# Side-chain swaps in a minibinder against an EthD family reductase

The starting design was a helical minibinder of 66 residues, and modelling found no reliable position for it on its target, an EthD family reductase from the Terrabacteria group. All structures and effects on binding described here came from computation, not experiment.

Target sequence: MVKIVAFVRKKDDLTQDAFRAYWQDHHANVVAALPGLRKYVQNPALDMGGRREWPYDGVAELWFDDVDAVRVAFDSEEAARVREDEPNFTKAIDWLLATEFPVMG

Starting design: MLSKEEKLELLREALKANPELRESSIDSIRENVPDSEERERLAKEVSQIFAAIFFAIAALIEKVKQ

Computed backbone of the complex, before any changes:
């Protein structure tokens, strides 16, 4: 099993609340339609009371069976809809393809 | 006259319905517009319109809560 880890920065003109609402209640439906998607988790950033500057506003995690399943998903019409929607609420997305090595839990 | 809670319920239902209407509209464009460049331009514009509607409804919900 492989995972896309996407690091998201919100558009400058959105509040954190507006960004999170759009992500949870609109964009999530767009992403959930991806073929071969096994699990999808949104991780909005937590405020640490200004203790340090955050480089991202949230992290998305998307699990697929393997690299070939990711390629099928990326080439789909559903992925085109994801890419169309991203600029509606984000200014930047950085991502990597990863595997997991569970250490605890 | 609707209560605060009744207003919030209606607005949240409208917000919930928004992504389904967007998908239906984009599907109609892709089924009925033959030129691939025009199809992609229209789908992008529709996506932007529904995002604007989403944010407007979300802002109204916050106003009603206060």
């Amino acid at each position: 099993m492989v995972k896309i880890v996407a690091f998201v920065r919100k558009k400058d003109d959105l509040t954190q609340d507006a960004f999170r609402a759009y992500w949870q209640d609109h964009h999530a439906n767009v992403v959930a339609a991806l073929p071969g998607l096994r699990k999808y988790v949104q991780n909005p950033a937590l405020d640490m009371g200004g203790r340090r500057e955050w480089p991202y506003d949230g992290v998305a995690e998307l699990w697929f069976d393997d690299v070939d399943a990711v390629r099928v998903a990326f080439d789909s019409e559903e992925a085109a809809r994801v890419r169309e929607d991203e600029p509606n609420f984000t200014k930047a997305i950085d991502w990597l393809l990863a595997t997991e090595f569970p250490v605890m839990g | 006259m609707l209560s605060k809670e009744e207003k919030l319920e209606l607005l949240r239902e409208a917000l919930k319905a928004n992504p389904e209407l967007r998908e239906s509209s984009i599907d109609s464009i892709r089924e009925n517009v033959p030129d691939s460049e025009e199809r992609e331009r229209l789908a992008k514009e529709v996506s932007q319109i529904f995002a604007a509607i989403f944010f407007a409804i979300a802002a109204l919900i916050e106003k009603v809560k206060q």

Each trial applied one or more swaps to the incumbent, the best design up to that point. Swapped residues always belonged to the binder, and their contact partners to the target.

## Trial 1: phenylalanine 54 to tryptophan

Phe54, in the binder's second helix, had no assignable partners when it was swapped for tryptophan. The variant scored above the starting design and became the incumbent. The binder now had a defined position, with Trp54 against Ala21, Tyr22 and His26 of the target. The larger ring probably covered enough of this helical surface to anchor it.

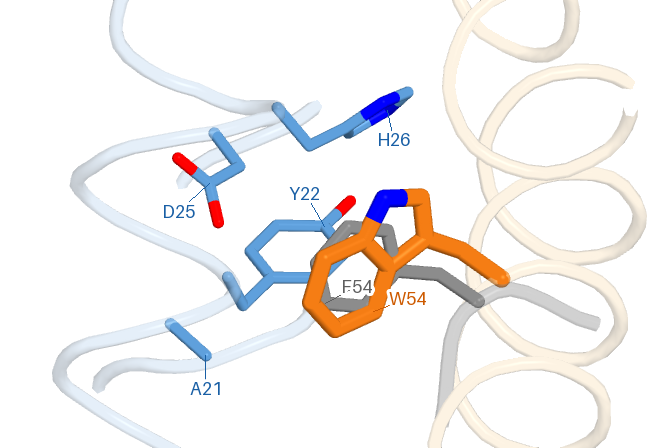
Phenylalanine 54 (gray) to tryptophan (orange), with target Ala21, Tyr22, Asp25 and His26 in blue. Each close-up shows one of several predicted models, with close polar atoms joined by dashes; a bond that most other predictions lack is treated as absent in the text.

## Trial 2: lysine 44 to tyrosine, serine 47 to lysine, tryptophan 54 to valine

Along the second helix, Lys44 grazed target Glu84, Ser47 hydrogen-bonded to Asn88, and Trp54 covered Ala21, Tyr22 and His26. With all three swapped, the design scored far below the incumbent and could no longer be placed reliably. Loss of the large ring or the serine hydroxyl could have been responsible.

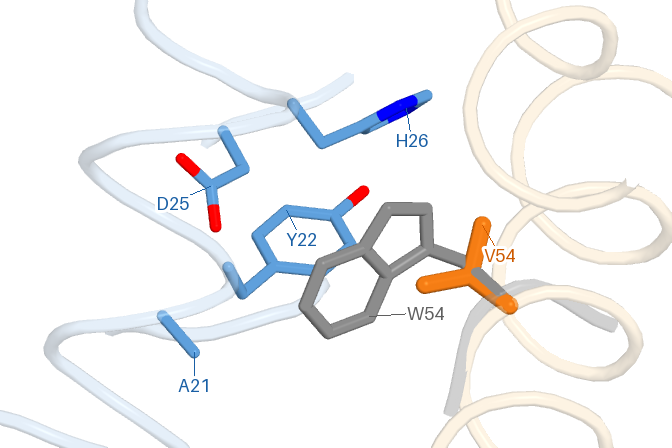
Tryptophan 54 to valine, overlaid on the earlier pose, with target Ala21, Tyr22, Asp25 and His26.

## Trial 3: glutamate 23 to phenylalanine

Glu23, in the first helix, lay against target Arg81 and formed a salt bridge with it. Phenylalanine here was expected to enhance affinity and was kept. Its ring met Val30 and Arg81, suggesting that nonpolar contact suited this spot better than a charge pair. Nearby, binder Arg22 gained bonds to Tyr22 and Asp85, and binder Ile26 reached Glu84.

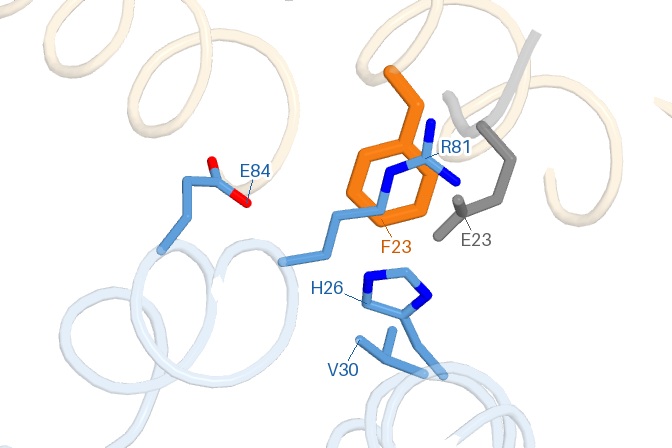
Glutamate 23 to phenylalanine, with target His26, Val30, Arg81 and Glu84.

## Trial 4: arginine 22 to glutamine, serine 47 to proline

Arg22 hydrogen-bonded to target Tyr22 and His26 and formed salt bridges with Glu84 and Asp85, while Ser47 bonded to Glu84 and Asn88. Together the swaps were expected to reduce affinity sharply, and no dependable pose remained. Proline lacks a hydroxyl and disrupts helices, making it a plausible but unproven cause.

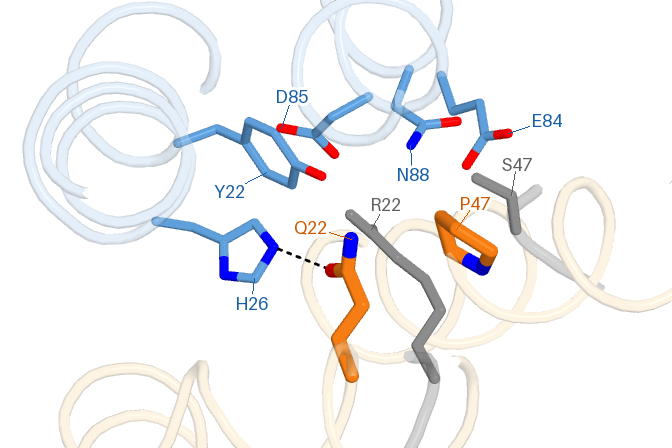
Arginine 22 to glutamine and serine 47 to proline, with target Tyr22, His26, Glu84, Asp85 and Asn88.

## Trial 5: isoleucine 26 to valine

Ile26, in the first helix, rested on target Glu84. The valine variant scored below the incumbent, and its placement was uncertain. One carbon shorter, valine may have fallen short of the glutamate's nonpolar stem.

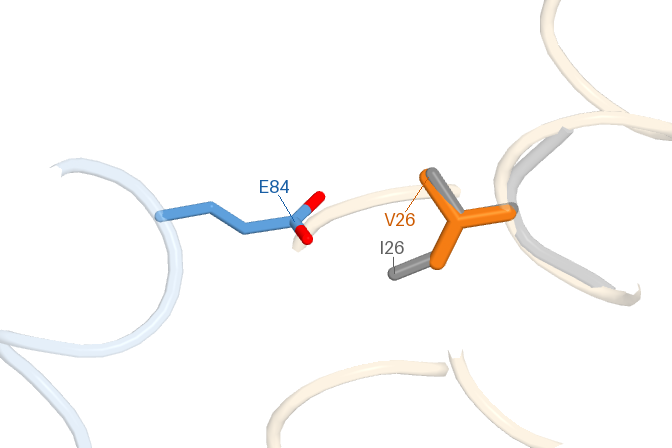
Isoleucine 26 to valine, beside target Glu84.

## Trial 6: phenylalanine 23 to tyrosine, serine 47 to glycine, phenylalanine 55 to tryptophan

Phe23 touched target Val30 and Arg81, Ser47 bonded to Glu84 and Asn88, and Phe55 nestled among Leu14, Ala18 and Tyr22. This combination scored far below the incumbent, with no settled binding mode. The enlarged rings may have fitted poorly, or glycine may have cost hydrogen bonding and loosened the helix.

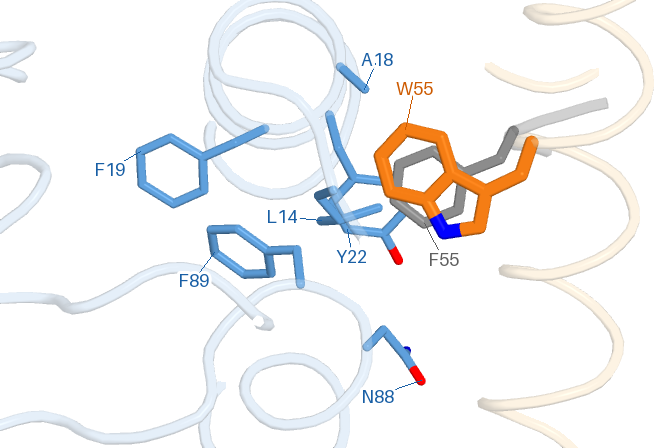
Phenylalanine 55 to tryptophan, with target Leu14, Ala18, Phe19, Tyr22, Asn88 and Phe89.

## Trial 7: aspartate 27 to proline, alanine 51 to valine, tryptophan 54 to glutamate

Asp27 paired with target Arg81, Ala51 sat against Tyr22 and Asn88, and Trp54 lay across Ala21, Tyr22, Asp25 and His26. A large reduction in affinity was predicted, and the pose became unreliable. Any of the swaps could have contributed: proline within a helix, a branched side chain in alanine's place, or a negative charge beside target Asp25.

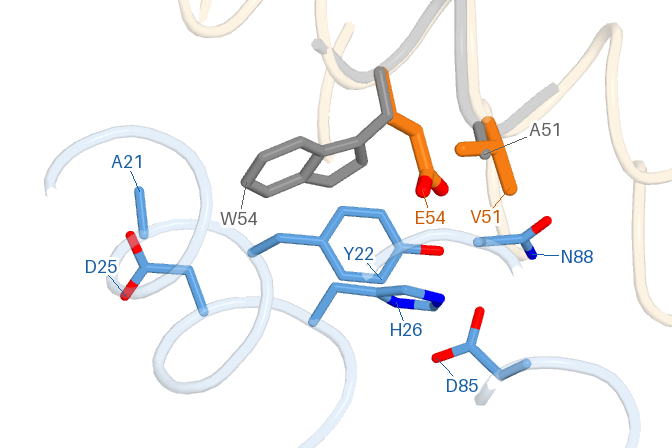
Tryptophan 54 to glutamate and alanine 51 to valine, overlaid on the earlier pose, with target Ala21, Tyr22, Asp25, His26, Asp85 and Asn88.

## Trial 8: aspartate 27 to threonine, alanine 51 to serine, phenylalanine 55 to tyrosine

Hydroxyl-bearing side chains replaced Asp27 at target Arg81, Ala51 at Tyr22 and Asn88, and Phe55 at Leu14, Ala18 and Tyr22. The result scored far below the incumbent and lacked a trustworthy pose. Burying unpaired hydroxyls around target Tyr22 may have been costly, though no swap was isolated.

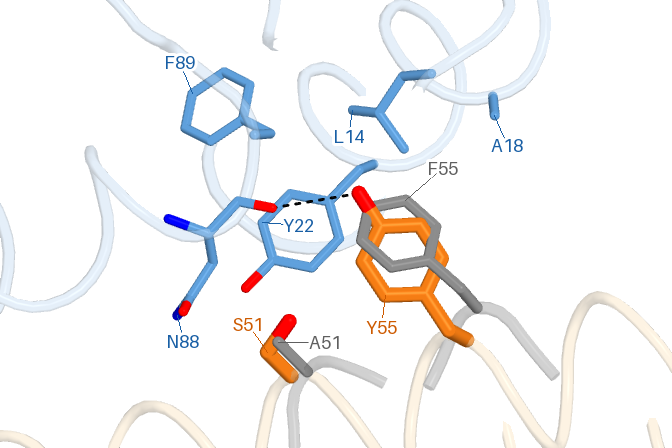
Phenylalanine 55 to tyrosine and alanine 51 to serine, with target Leu14, Ala18, Tyr22, Asn88 and Phe89.

## Trial 9: alanine 58 to asparagine

Ala58, a helical turn beyond Trp54, had no consistent target partner. Asparagine left predicted affinity essentially unchanged and was not retained. It only brushed target Ala21.

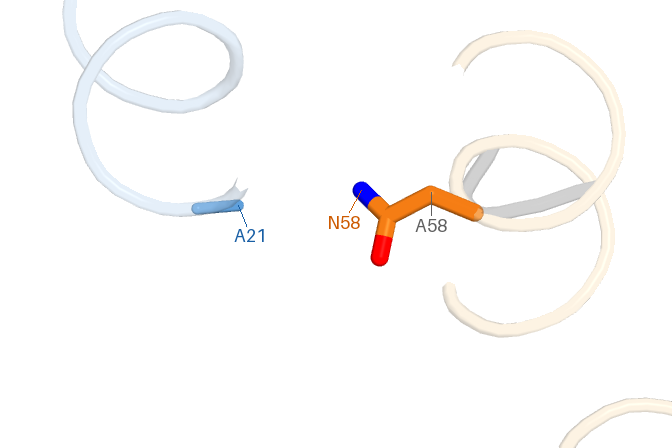
Alanine 58 to asparagine, beside target Ala21.

## Trial 10: phenylalanine 55 to leucine

Phe55, which contacted target Leu14, Ala18 and Tyr22, was now swapped alone. Leucine was expected to reduce affinity greatly, and the binder lost its defined position. Hydrophobicity alone was apparently insufficient, and the patch seemed to favor the size and flat shape of a phenyl ring.

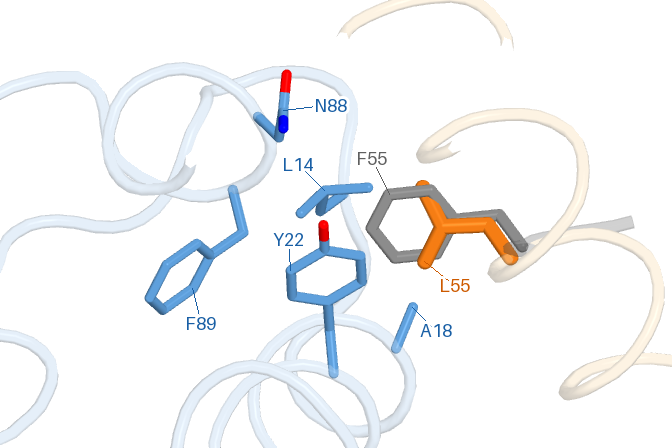
Phenylalanine 55 to leucine, with target Leu14, Ala18, Tyr22, Asn88 and Phe89.

## Trial 11: proline 19 to serine, arginine 22 to glutamine, lysine 44 to leucine

Pro19 leaned on target His26, Arg22 bonded to Tyr22, His26, Glu84 and Asp85, and Lys44 had no lasting contact. The variant scored above the incumbent, and all three swaps were carried forward.

Ser19 and Gln22 both hydrogen-bonded to target His26, and Leu44 lay against Glu84. Binder Phe23 shifted from Arg81 to His26, and binder Arg30 gained a salt bridge to Glu84 as Ile26 and Ser47 stopped resting on it. Neutral polar groups may have suited the histidine, but credit could not be divided here.

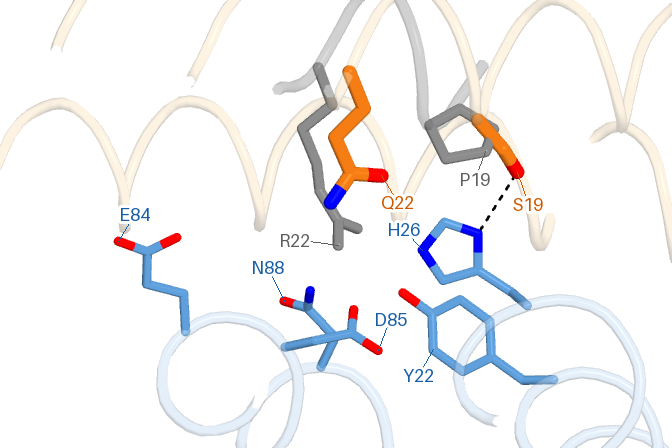
Arginine 22 to glutamine and proline 19 to serine, with target Tyr22, His26, Glu84, Asp85 and Asn88.

## Trial 12: serine 47 to arginine

Ser47 was hydrogen-bonded to target Asn88. Arginine in its place scored far below the incumbent and left the placement unresolved. Despite the target's nearby acidic residues, this position probably needed a short hydrogen-bonding side chain, consistent with the variants carrying lysine, proline or glycine.

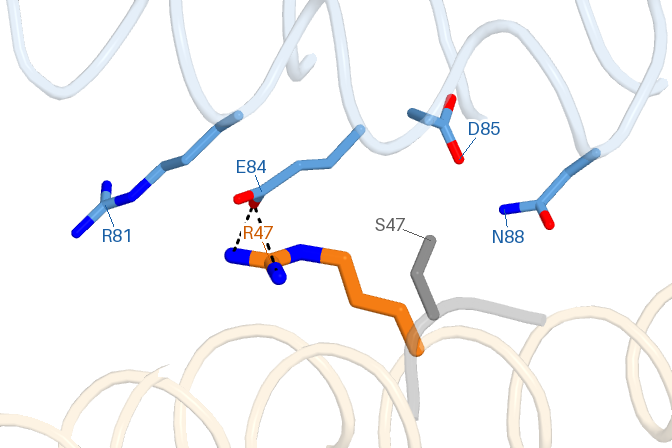
Serine 47 to arginine, with target Arg81, Glu84, Asp85 and Asn88.

## Trial 13: aspartate 27 to glutamate, leucine 44 to glutamate

Asp27 formed a salt bridge with target Arg81, and Leu44 rested on Glu84. The double swap scored about level with the incumbent, which stayed. Glu27 had no persistent partner and Glu44 merely skimmed Glu84, suggesting that neither original contact contributed much.

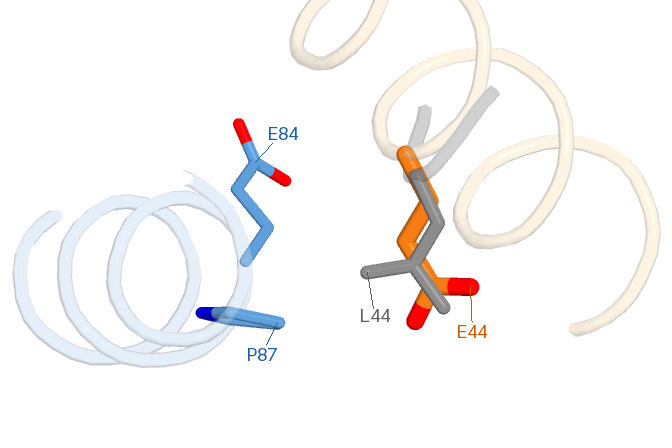
Leucine 44 to glutamate, with target Glu84 and Pro87.

## Trial 14: alanine 58 to asparagine

Ala58 still lacked a regular partner when this swap was repeated on the newer incumbent. This time it was expected to enhance affinity and was adopted. Asn58 made only glancing contact with target Ala18 and Ala21, which did not clearly explain the gain.

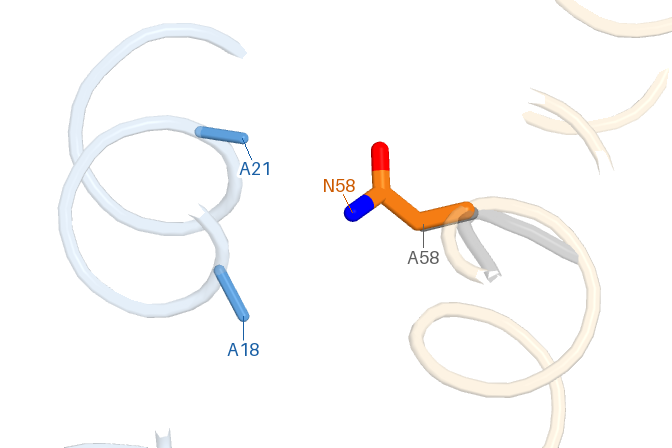
Alanine 58 to asparagine, with target Ala18 and Ala21.

## Trial 15: leucine 15 to arginine, phenylalanine 50 to leucine

Neither Leu15, in the first helix, nor Phe50, in the second, consistently touched the target. The variant scored above the incumbent and replaced it. Arg15 formed a salt bridge with target Asp25, while Leu50 found no partner. Binder Arg30 also gained a salt bridge to Glu77, although Ser47 lost backbone hydrogen bonding to Asn88. The new charge pairs offered a likely explanation, but neither swap was tested alone.

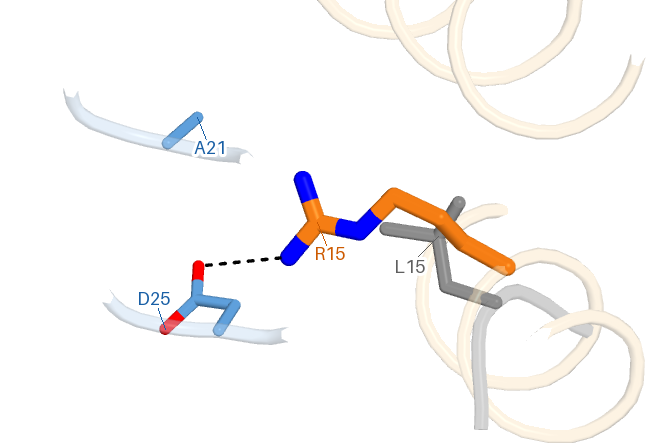
Leucine 15 to arginine, with target Ala21 and Asp25.

## Trial 16: glutamine 22 to arginine

Gln22 lay against target His26 and hydrogen-bonded to it. Restoring arginine was expected to reduce affinity, so glutamine stayed. Arg22 kept those interactions and added a hydrogen bond to Tyr22 and a salt bridge to Asp85, so the contacts did not explain the decline. Confining a long, charged side chain may have cost more than those bonds returned.

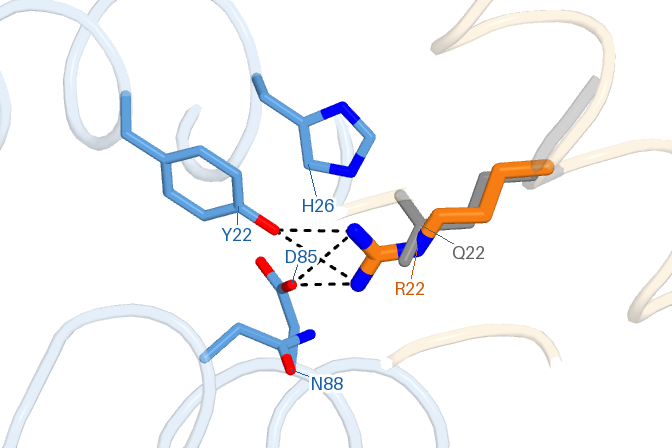
Glutamine 22 to arginine, with target Tyr22, His26, Asp85 and Asn88.

## Trial 17: glutamate 40 to leucine

Glu40, in the second helix, made only faint contact with target Glu84. The leucine variant scored far below the incumbent and could not be positioned with confidence. So slight a contact did not account for the loss, and the glutamate may instead have supported the binder's own structure.

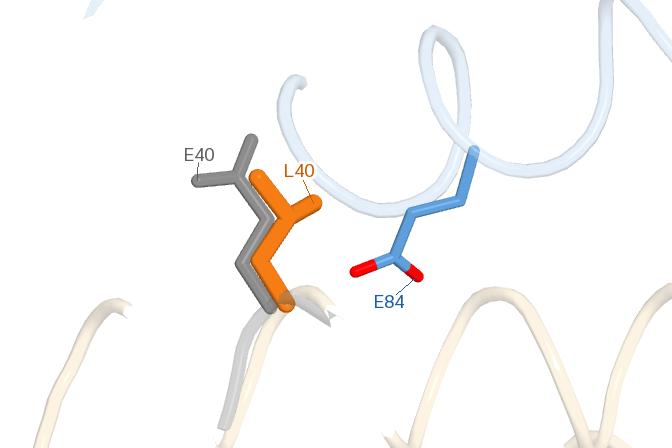
Glutamate 40 to leucine, overlaid on the earlier pose, beside target Glu84.

## Trial 18: glutamine 48 to histidine

Gln48, in the second helix, lightly touched target Asn88. Predicted affinity hardly moved with histidine, and the swap was set aside. His48 only grazed Lys11 and Asn88, consistent with a peripheral position.

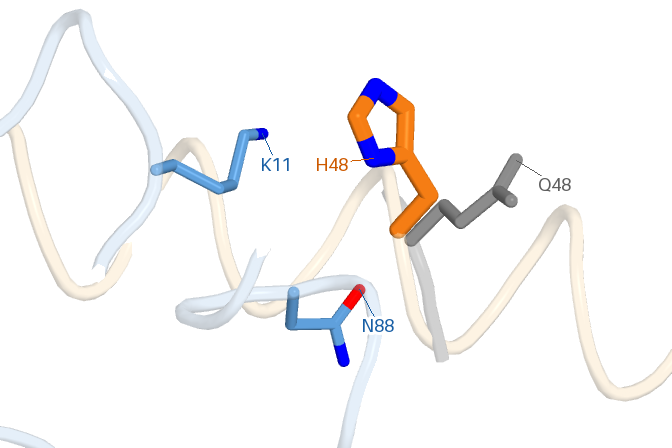
Glutamine 48 to histidine, with target Lys11 and Asn88.

## Trial 19: aspartate 27 to glutamate

Asp27, still paired with target Arg81, was lengthened by one carbon. The variant scored about the same as the incumbent and was not kept. Glu27 lost the salt bridge, again implying that it mattered little.

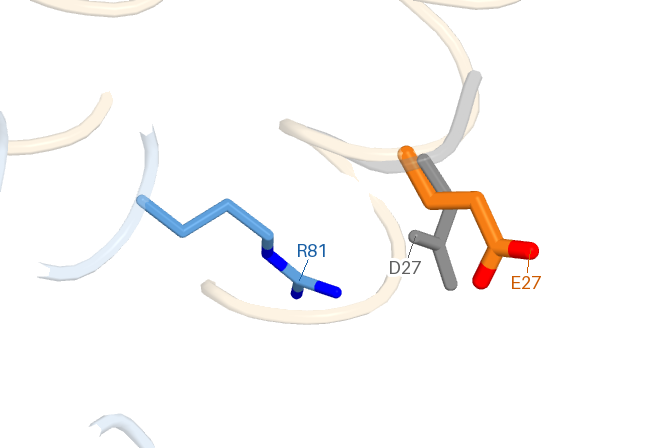
Aspartate 27 to glutamate, beside target Arg81.

## The final design and what the predictions favored

The best design came from trial 15 and scored far above the start, with a confidently predicted interface. Its new residues were Arg15, Ser19, Gln22, Phe23, Leu44, Leu50, Trp54 and Asn58.

Final design: MLSKEEKLELLREARKANSELQFSSIDSIRENVPDSEERERLALEVSQILAAIWFAINALIEKVKQ

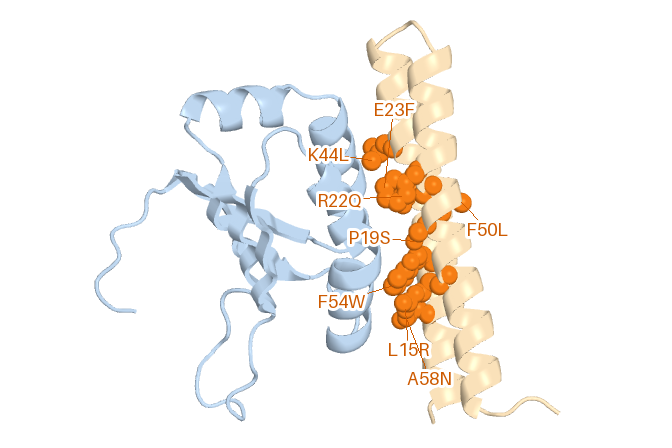
The whole final complex, with the target pale blue, the binder pale orange and side chains that differ from the start as orange spheres.

The predictions favored a nonpolar core around target Tyr22, supplied by the binder's second helix. It comprised tryptophan at position 54 over Ala21, Tyr22 and His26, phenylalanine at 55 against Leu14, Ala18 and Tyr22, and a small alanine at 51, which was only ever changed in combination. Beside this core, serine at 47 hydrogen-bonded to target Asn88.

On the first helix, the favored design presented neutral polar Ser19 and Gln22 to target His26, and the ring of Phe23 to Asn29 and Val30. Binder Arg15 paired with target Asp25, and binder Arg30 with Glu77 and Glu84. Like charges remained close between binder Arg30 and target Arg81, and between binder Glu62 and target Asp17, with untested consequences.

The predictions argued most strongly against leucine at binder position 55, arginine at 47 and leucine at 40, and also against valine at 26 and arginine at 22. Combinations that removed Trp54 or put proline at 27 or 47 also fared badly. Overall, they favored well-fitted aromatic rings and compact hydrogen-bonding groups more consistently than additional salt bridges.